# Tuning a nanobody against a Uma2 family endonuclease

The target is a Uma2 family endonuclease from an unclassified Microcoleus, possibly a single domain of it: MPYSANLKFRCVRPDSTVDFDRDVKVPNYARSGIQEVWLWDLEENCLEVYRQPTINGYTSIQKFERGQQISPLAFPDFVVSIDLILG

The starting binder is a 125-residue nanobody: QVQLVESGGGSVQAGGSLRLSCAASGQTYRILAYGWFRQAPGKEREGVAALYSTIGYPYYADSVKGRFTVSLDNAKNTVYLQMNSLKPEDTALYYCAATTSGFSLNINPGDFDYWGQGTQVTVSA

Predicted structure:
């Protein structure tokens, strides 16, 4: 099955007892075979990058901070500065 | 809450140019991406261009590549669509859209939470 999306980008600000993006959406993306998720955590002001989806979730979770760069898997020549995202 | 107001539509002869503006107000610091969509009478709304401003990536539909340019003036919270070499087929009601929650890099209208009321573009032969 071909994957259906290149990158899911989400902005999260947990303001309840349930982190809906991390507890529900991200696991569902992994089960659906979404190859890469970028989560901007407004509380910690960092970017979490999820890769390698399985039925049990993503097996690669990396945190990126200011001064770092990353490219989406689907667009390896497009380099994004973490500073741009975090502002 | 985010409010979007489009302007700059009008009538122009084929080959002409127009610049659409979309002024954002309210909680504009939360905007992750902007989109331009259009709808002609009797047709489905279609994506035209997007600016995924949080990652600095512009997207264009094949039908407008090389003719349209999307840009953002952060100081004014205004996104622009510069439309050059206009064709009668570009005649449509043009909508500005924005998302504060997330996006995919494939210009999906379901990703956009806020919508303007639209501005008409009419291109005569």
């Amino acid at each position: 099955m071909p994957y259906s999306a290149n990158l899911k980008f989400r902005c999260v600000r947990p303001d309840s007892t349930v982190d809906f993006d991390r507890d529900v959406k991200v696991p569902n993306y992994a089960r659906s075979g979404i190859q890469e998720v970028w989560l901007w955590d407004l509380e910690e002001n960092c970017l979490e990058v999820y890769r390698q989806p399985t039925i049990n979730g993503y097996t690669s979770i990396q945190k990126f901070e200011r001064g770092q760069q990353i490219s989406p898997l689907a667009f390896p020549d497009f380099v994004v500065s973490i500073d741009l995202i975090l502002g | 809450q985010v409010q979007l107001v489009e302007s700059g539509g009008g009538s122009v002869q084929a080959g002409g140019s127009l610049r659409l503006s979309c002024a954002a107000s309210g909680q504009t610091y939360r905007i992750l991406a902007y989109g331009w969509f259009r709808q002609a009478p009797g047709k489905e709304r279609e994506g035209v261009a997007a600016l995924y401003s949080t990652i600095g990536y512009p997207y264009y539909a094949d039908s407008v590549k090389g003719r349209f340019t999307v840009s953002l003036d952060n100081a004014k919270n205004t996104v622009y669509l510069q439309m050059n070499s206009l064709k009668p087929e570009d005649t449509a009601l043009y909508y500005c859209a924005a998302t504060t929650s997330g996006f995919s890099l494939n210009i999906n209208p379901g990703d956009f939470d806020y919508w303007g009321q639209g501005t008409q573009v009419t291109v005569s032969a």

The site combines a hydrophobic face, including target F9, W38, W40, F75, F78, V80 and I85, with a strand running from L7 to C11. Target K8, R10 and R13 add positive charge. The nanobody's CDR1 and CDR2 loops rest on the hydrophobic face, while CDR3 pairs with the strand through backbone hydrogen bonds.

All structures and binding effects here are computed predictions, not laboratory measurements. Residues are numbered sequentially along each chain, without an antibody numbering scheme. Each variant is built on and compared with the baseline, the best design up to that point.

## CDR1 and CDR2 on the hydrophobic face

I'd call L32Y/T54F a heavy loser for predicted binding. Binder L32 sits against target F9, C11 and W40, while T54 only grazes F9, W40, L84 and I85. With aromatic rings at both positions, the nanobody can no longer be placed reliably. Crowding is a plausible cause, though either mutation could be responsible. The starting design remains the baseline.

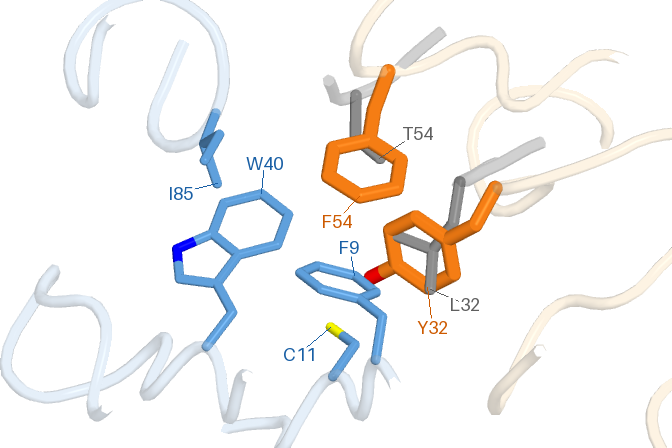
L32Y/T54F beside target F9, C11, W40 and I85, with old side chains in gray, new ones in orange and target residues in blue. In every panel, a dashed line is a polar contact in that particular model; the text counts only contacts that most of the models share.

Y57L/G102Q in the binder is expected to raise affinity. In CDR2, Y57 touches target F78, whereas L57 reaches both F75 and F78. In CDR3, glycine gives way to a glutamine that lies along target R10 and hydrogen bonds to it. Binder Y59 also picks up F75, although I55 loses F78 and S101 loses its backbone hydrogen bond to R10. Either mutation could account for the gain, and both enter the baseline.

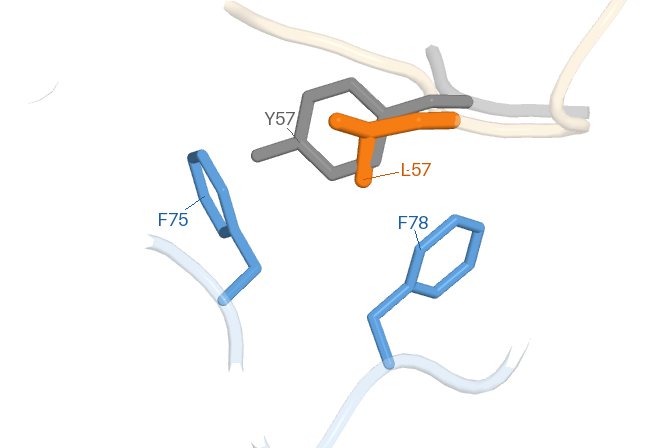
Y57L beside target F75 and F78.

For T54M, the computed call is weaker binding than the baseline. Binder T54 now rests against target F9 and I85. Methionine keeps those contacts and extends to W40, but binder L32 loses its own contact with that tryptophan. The longer side chain seems to compete with a neighbour for the same surface, and T54 stays.

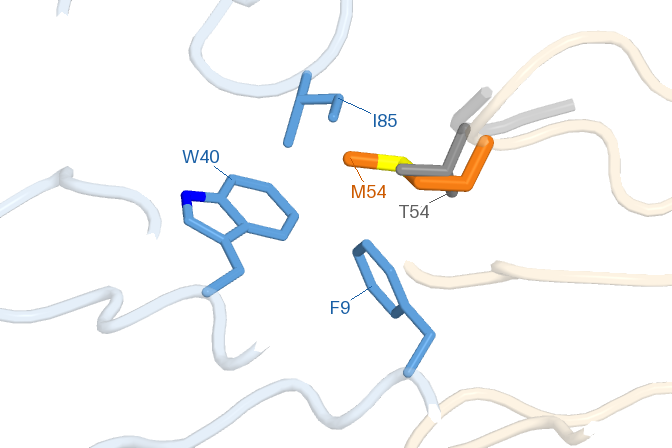
T54M with target F9, W40 and I85.

Predicted affinity following Y59L/T100D turns out about the same. Leucine at binder position 59 meets target F75 just as tyrosine does. In CDR3, T100 only brushes target C11, and the aspartate finds no lasting partner despite the site's positive charge. Little changes at the interface, and neither mutation is kept.

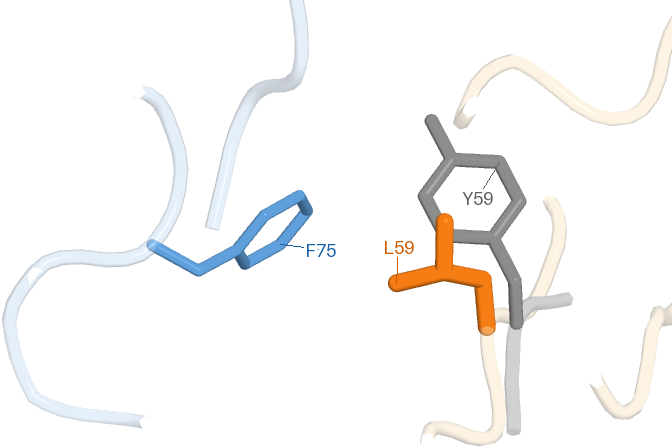
Y59L next to target F75.

## CDR3 along the target strand

Taken alone, L105M may well bind less tightly than the baseline, according to the prediction. Binder L105 nestles against target L7 and F75. Methionine touches both and adds a backbone hydrogen bond with L7, so the contacts don't explain the loss. Leucine's compact, branched shape may simply fit better, and it stays.

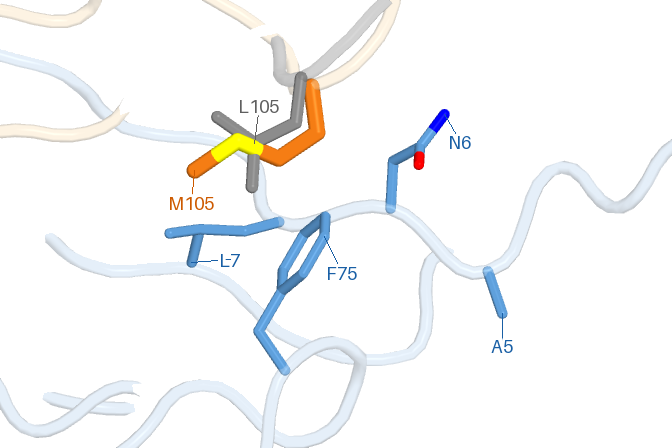
L105M among target A5, N6, L7 and F75.

I'd call L57I/F103M a loser for modelled binding, by a wide margin. Binder L57 covers target F75 and F78, while F103 leans on target F9 and pairs with its backbone. The variant moves a branch point at one position and removes a ring at the other, and no dependable binding arrangement emerges. The effects can't be separated here, and both mutations are dropped.

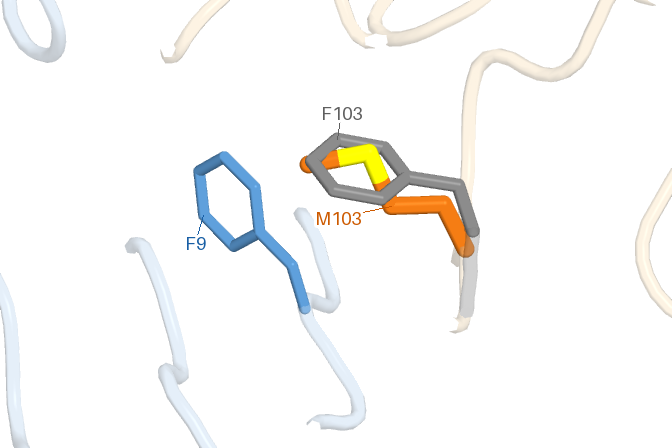
F103M next to target F9.

F103I in the binder is expected to lower affinity sharply. This time position 103 changes alone, and that is enough to leave the nanobody's placement uncertain. Isoleucine is hydrophobic and generally comfortable in strands, so those traits appear insufficient. The likelier requirement is a flat aromatic ring against target F9. The baseline keeps F103.

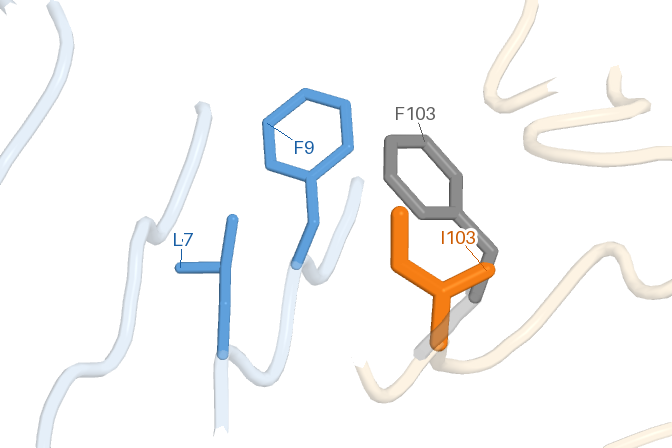
F103I with target L7 and F9.

For I55F/S104Y, the computed call is much weaker binding. Binder I55 fits among target F9, W38, V80 and I85, and S104 hydrogen bonds to target K8. Both are replaced by bulky rings, and the resulting complex is too uncertain to read. Phenylalanine may overfill the hydrophobic hollow, or tyrosine may spoil the short polar link to K8. Neither is carried forward.

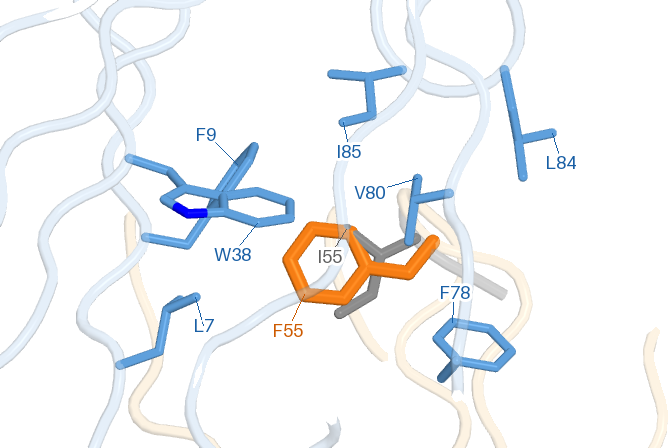
I55F among target F9, W38, F78, V80 and I85.

## Position 101 and the target's arginines

Predicted affinity following S101R/N108P turns out far lower. Binder position 101 keeps its backbone hydrogen bond with target C11, and position 108 has no persistent target contact before or after, so the contacts offer no explanation. Arginine might be repelled by target R13, or proline might distort CDR3. The baseline is unchanged.

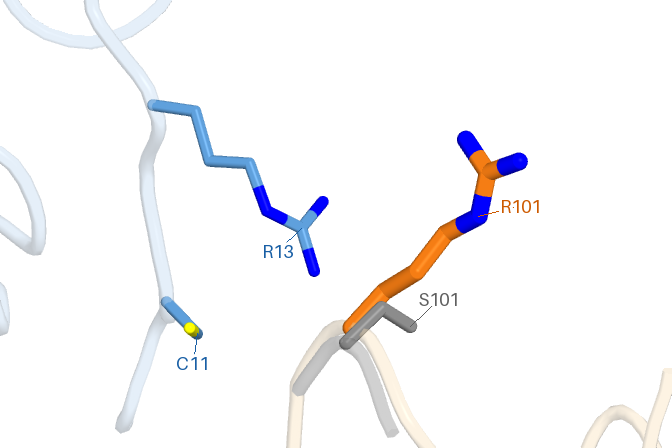
S101R near target C11 and R13.

On its own, S101E may well bind more tightly than the baseline in the model. Glutamate preserves the backbone hydrogen bond with target C11 and adds a salt bridge to target R13. It offers reach and a negative charge, both of which serine lacks, and the new charge pairing probably explains the gain. E101 joins the baseline.

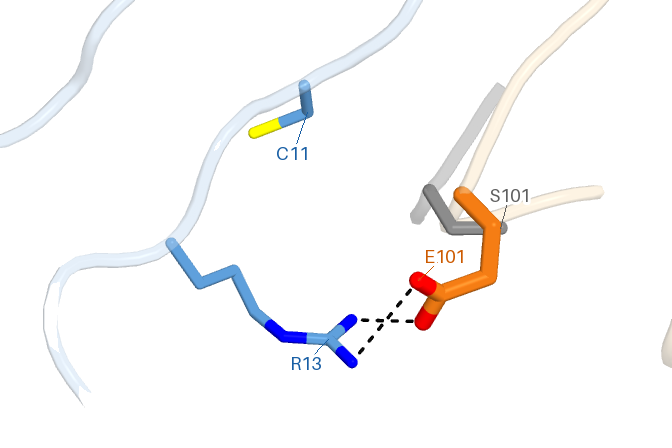
S101E near target C11 and R13.

I'd call E101L/F103Y a winner for predicted binding. L101 gives up the salt bridge but lies against target R10, whose long side chain offers a hydrocarbon surface as well as a charge. The backbone bond with C11 survives, and Y103 engages target F9 as phenylalanine does.

CDR1 changes its contacts too. Binder Y29 now meets target R13 and L42, and binder R30 settles on W40 and is no longer close to the like-charged R13, while L32 loses C11. Together these shifts may outweigh the lost salt bridge, though this variant alone can't say which mutation matters. Both enter the baseline.

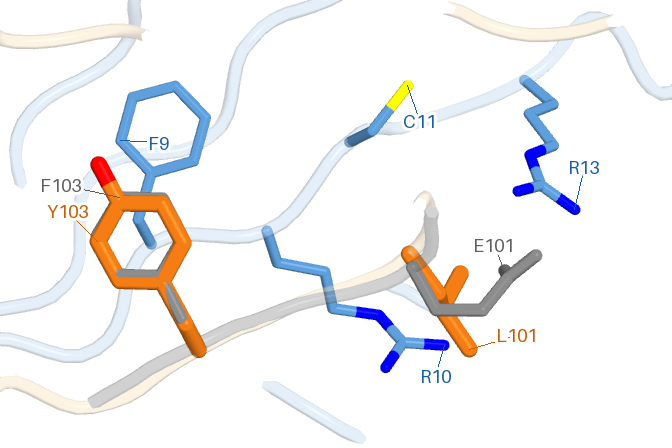
E101L/F103Y along target F9, R10, C11 and R13.

## CDR3 side chains and their neighbours

L105W in the binder is expected to lower affinity. Tryptophan keeps target F75, reaches A5 and forms a backbone hydrogen bond with L7, and binder D111 gains a salt bridge to target K8. What disappears is leucine's side-chain packing against L7. As with methionine, added contacts bring no benefit, which suggests that shape matters most here. L105 stays.

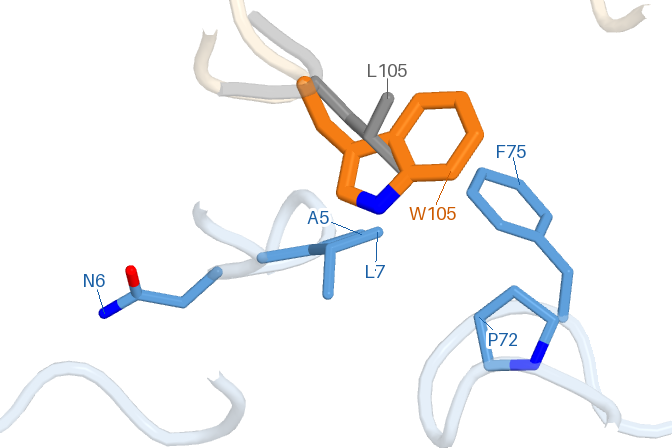
L105W among target A5, N6, L7, P72 and F75.

For Q102S, the computed call is roughly unchanged binding. Binder Q102 lies along target R10 and hydrogen bonds to both R10 and the target's own Y29. Serine loses those bonds but still touches R10. The hydrogen bonds therefore seem to add little, perhaps because water can replace them. The baseline retains Q102.

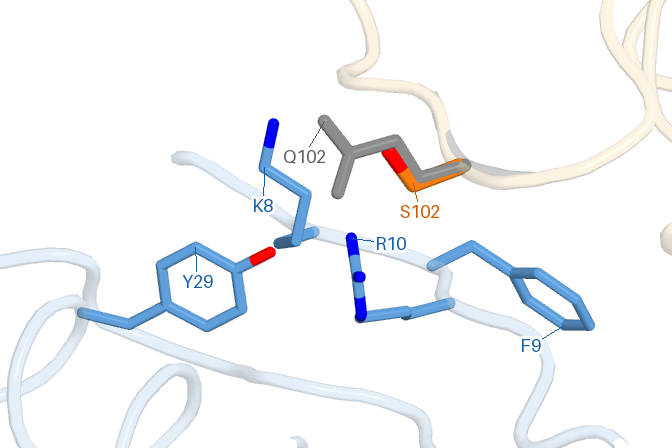
Q102S with target K8, F9, R10 and Y29.

Modelled affinity following Y29F/L101G turns out much lower. Without its hydroxyl, binder residue 29 still touches target R13 but loses L42. Glycine at 101 maintains the backbone bond with target C11 but has no side chain to lay against R10, and it may also loosen the loop. Either loss could matter, and neither mutation is kept.

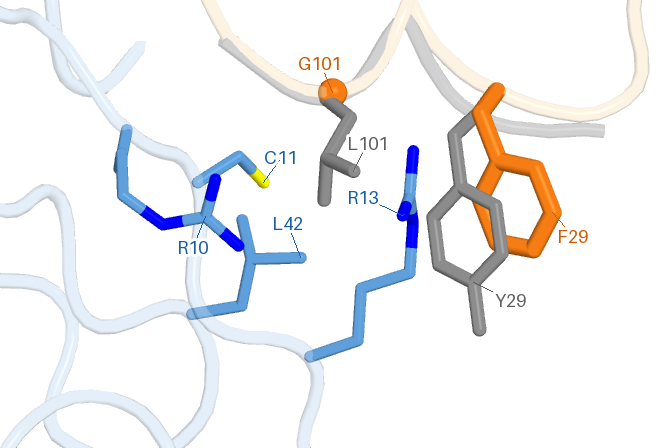
Y29F/L101G with target R10, C11, R13 and L42.

Taken as a pair, L101I/Y103N may well bind far less tightly, going by the prediction. Binder L101 and Y103 normally cover target R10 and F9 while pairing with the strand, but this variant yields no trustworthy complex. Losing the ring at 103 fits the earlier results there, although isoleucine's branching near the backbone could also hurt. Both are discarded.

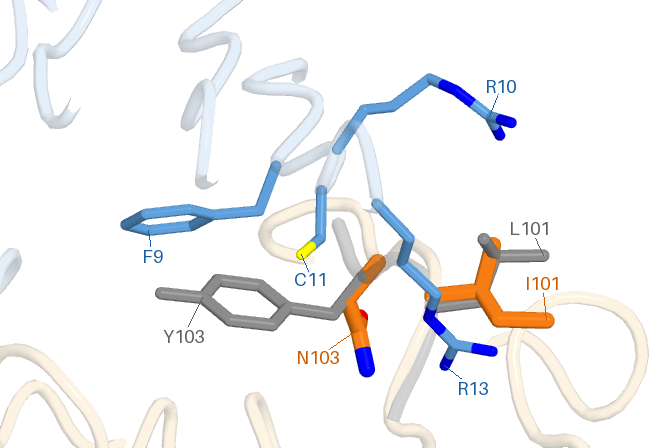
L101I/Y103N along target F9, R10, C11 and R13.

## Around target F9, L84 and I85

I'd call S53R a big loser for predicted binding. Binder S53 in CDR2 only skims target L84, and arginine finds no stable partner. The changes show up in CDR1: binder Y29 loses target R13 and L42, and R30 loses W40, although L32 regains C11. The large, charged side chain may disturb the neighbouring loop. S53 stays.

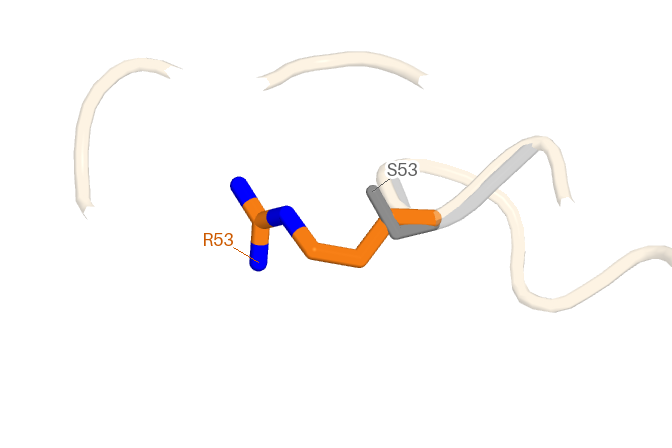
S53R, with no target residue close enough to be drawn.

I55L/T100R in the binder is expected to lower affinity greatly. Leucine at 55 holds on to target W38 and V80 but misses F9 and I85. In this baseline, binder T100 hydrogen bonds to target R13 through both backbone and side chain, and arginine replaces those bonds with a close approach of positive charges. Binder Y29 also loses L42. Both mutations look harmful, and neither is retained.

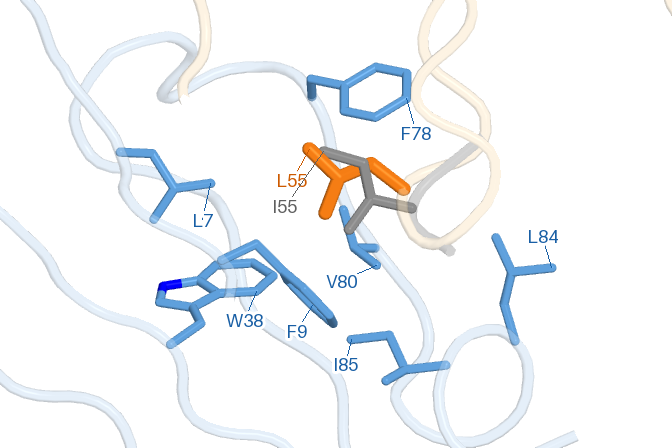
I55L among target F9, W38, F78, V80 and I85.

For Y103F, the computed call is binding about level with the baseline. Phenylalanine keeps the packing and backbone bond with target F9, though binder T54 slips off that residue. The hydroxyl appears dispensable. Because this reversal leaves L101 in place, it also points to E101L as the main source of the gain from E101L/F103Y. The baseline keeps Y103.

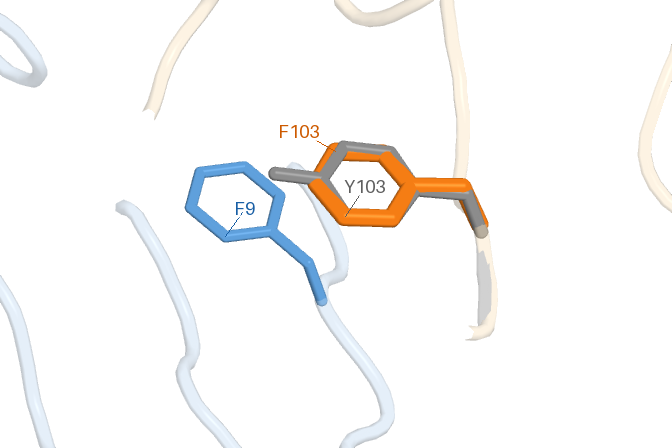
Y103F next to target F9.

Predicted affinity following T54E turns out far lower. Glutamate still touches target F9, but binder I55 trades F9 for F78, and binder R30 loses a hydrogen bond to the backbone of target L84. Like methionine, this longer side chain seems to unsettle its neighbours, and placing a charge against a hydrophobic surface probably adds to the cost. T54 stays.

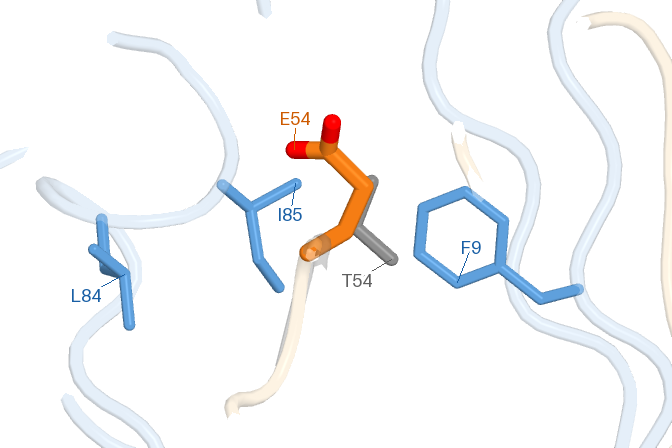
T54E with target F9, L84 and I85.

## The whole interface

The best design carries Y57L/S101L/G102Q/F103Y and is predicted to bind far better than the starting nanobody.

Its sequence is: QVQLVESGGGSVQAGGSLRLSCAASGQTYRILAYGWFRQAPGKEREGVAALYSTIGLPYYADSVKGRFTVSLDNAKNTVYLQMNSLKPEDTALYYCAATTLQYSLNINPGDFDYWGQGTQVTVSA

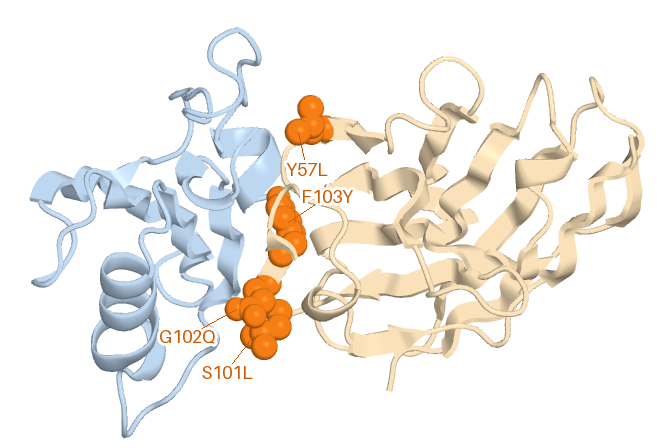
The final complex, with the target in pale blue, the binder in pale orange and the side chains that differ from the start as orange spheres.

The predictions favor a CDR3 that pairs with the target backbone at F9 and C11 and sets an aromatic ring at binder position 103 against F9, either phenylalanine or tyrosine. At 101, glutamate reaching target R13 improves on serine, and leucine lying along R10 appears better still. Position 105 prefers leucine to methionine or tryptophan, while 102 accepts glutamine or serine. The small polar residues T100 and S104 supply hydrogen bonds to target R13 and K8.

On the hydrophobic face, the favored design uses modest side chains: binder L32 against target F9 and W40, T54 against F9, I55 among F9, W38, V80 and I85, and L57 across F75 and F78. Binder Y29 and R30 extend the contact to target R13, L42 and W40.

The predictions argue against removing the ring at 103, putting long side chains at 53 or 54, or enlarging 105. With less certainty, since these mutations come in pairs, they also discourage aromatic rings at 32 and 55 and new arginines near target R13.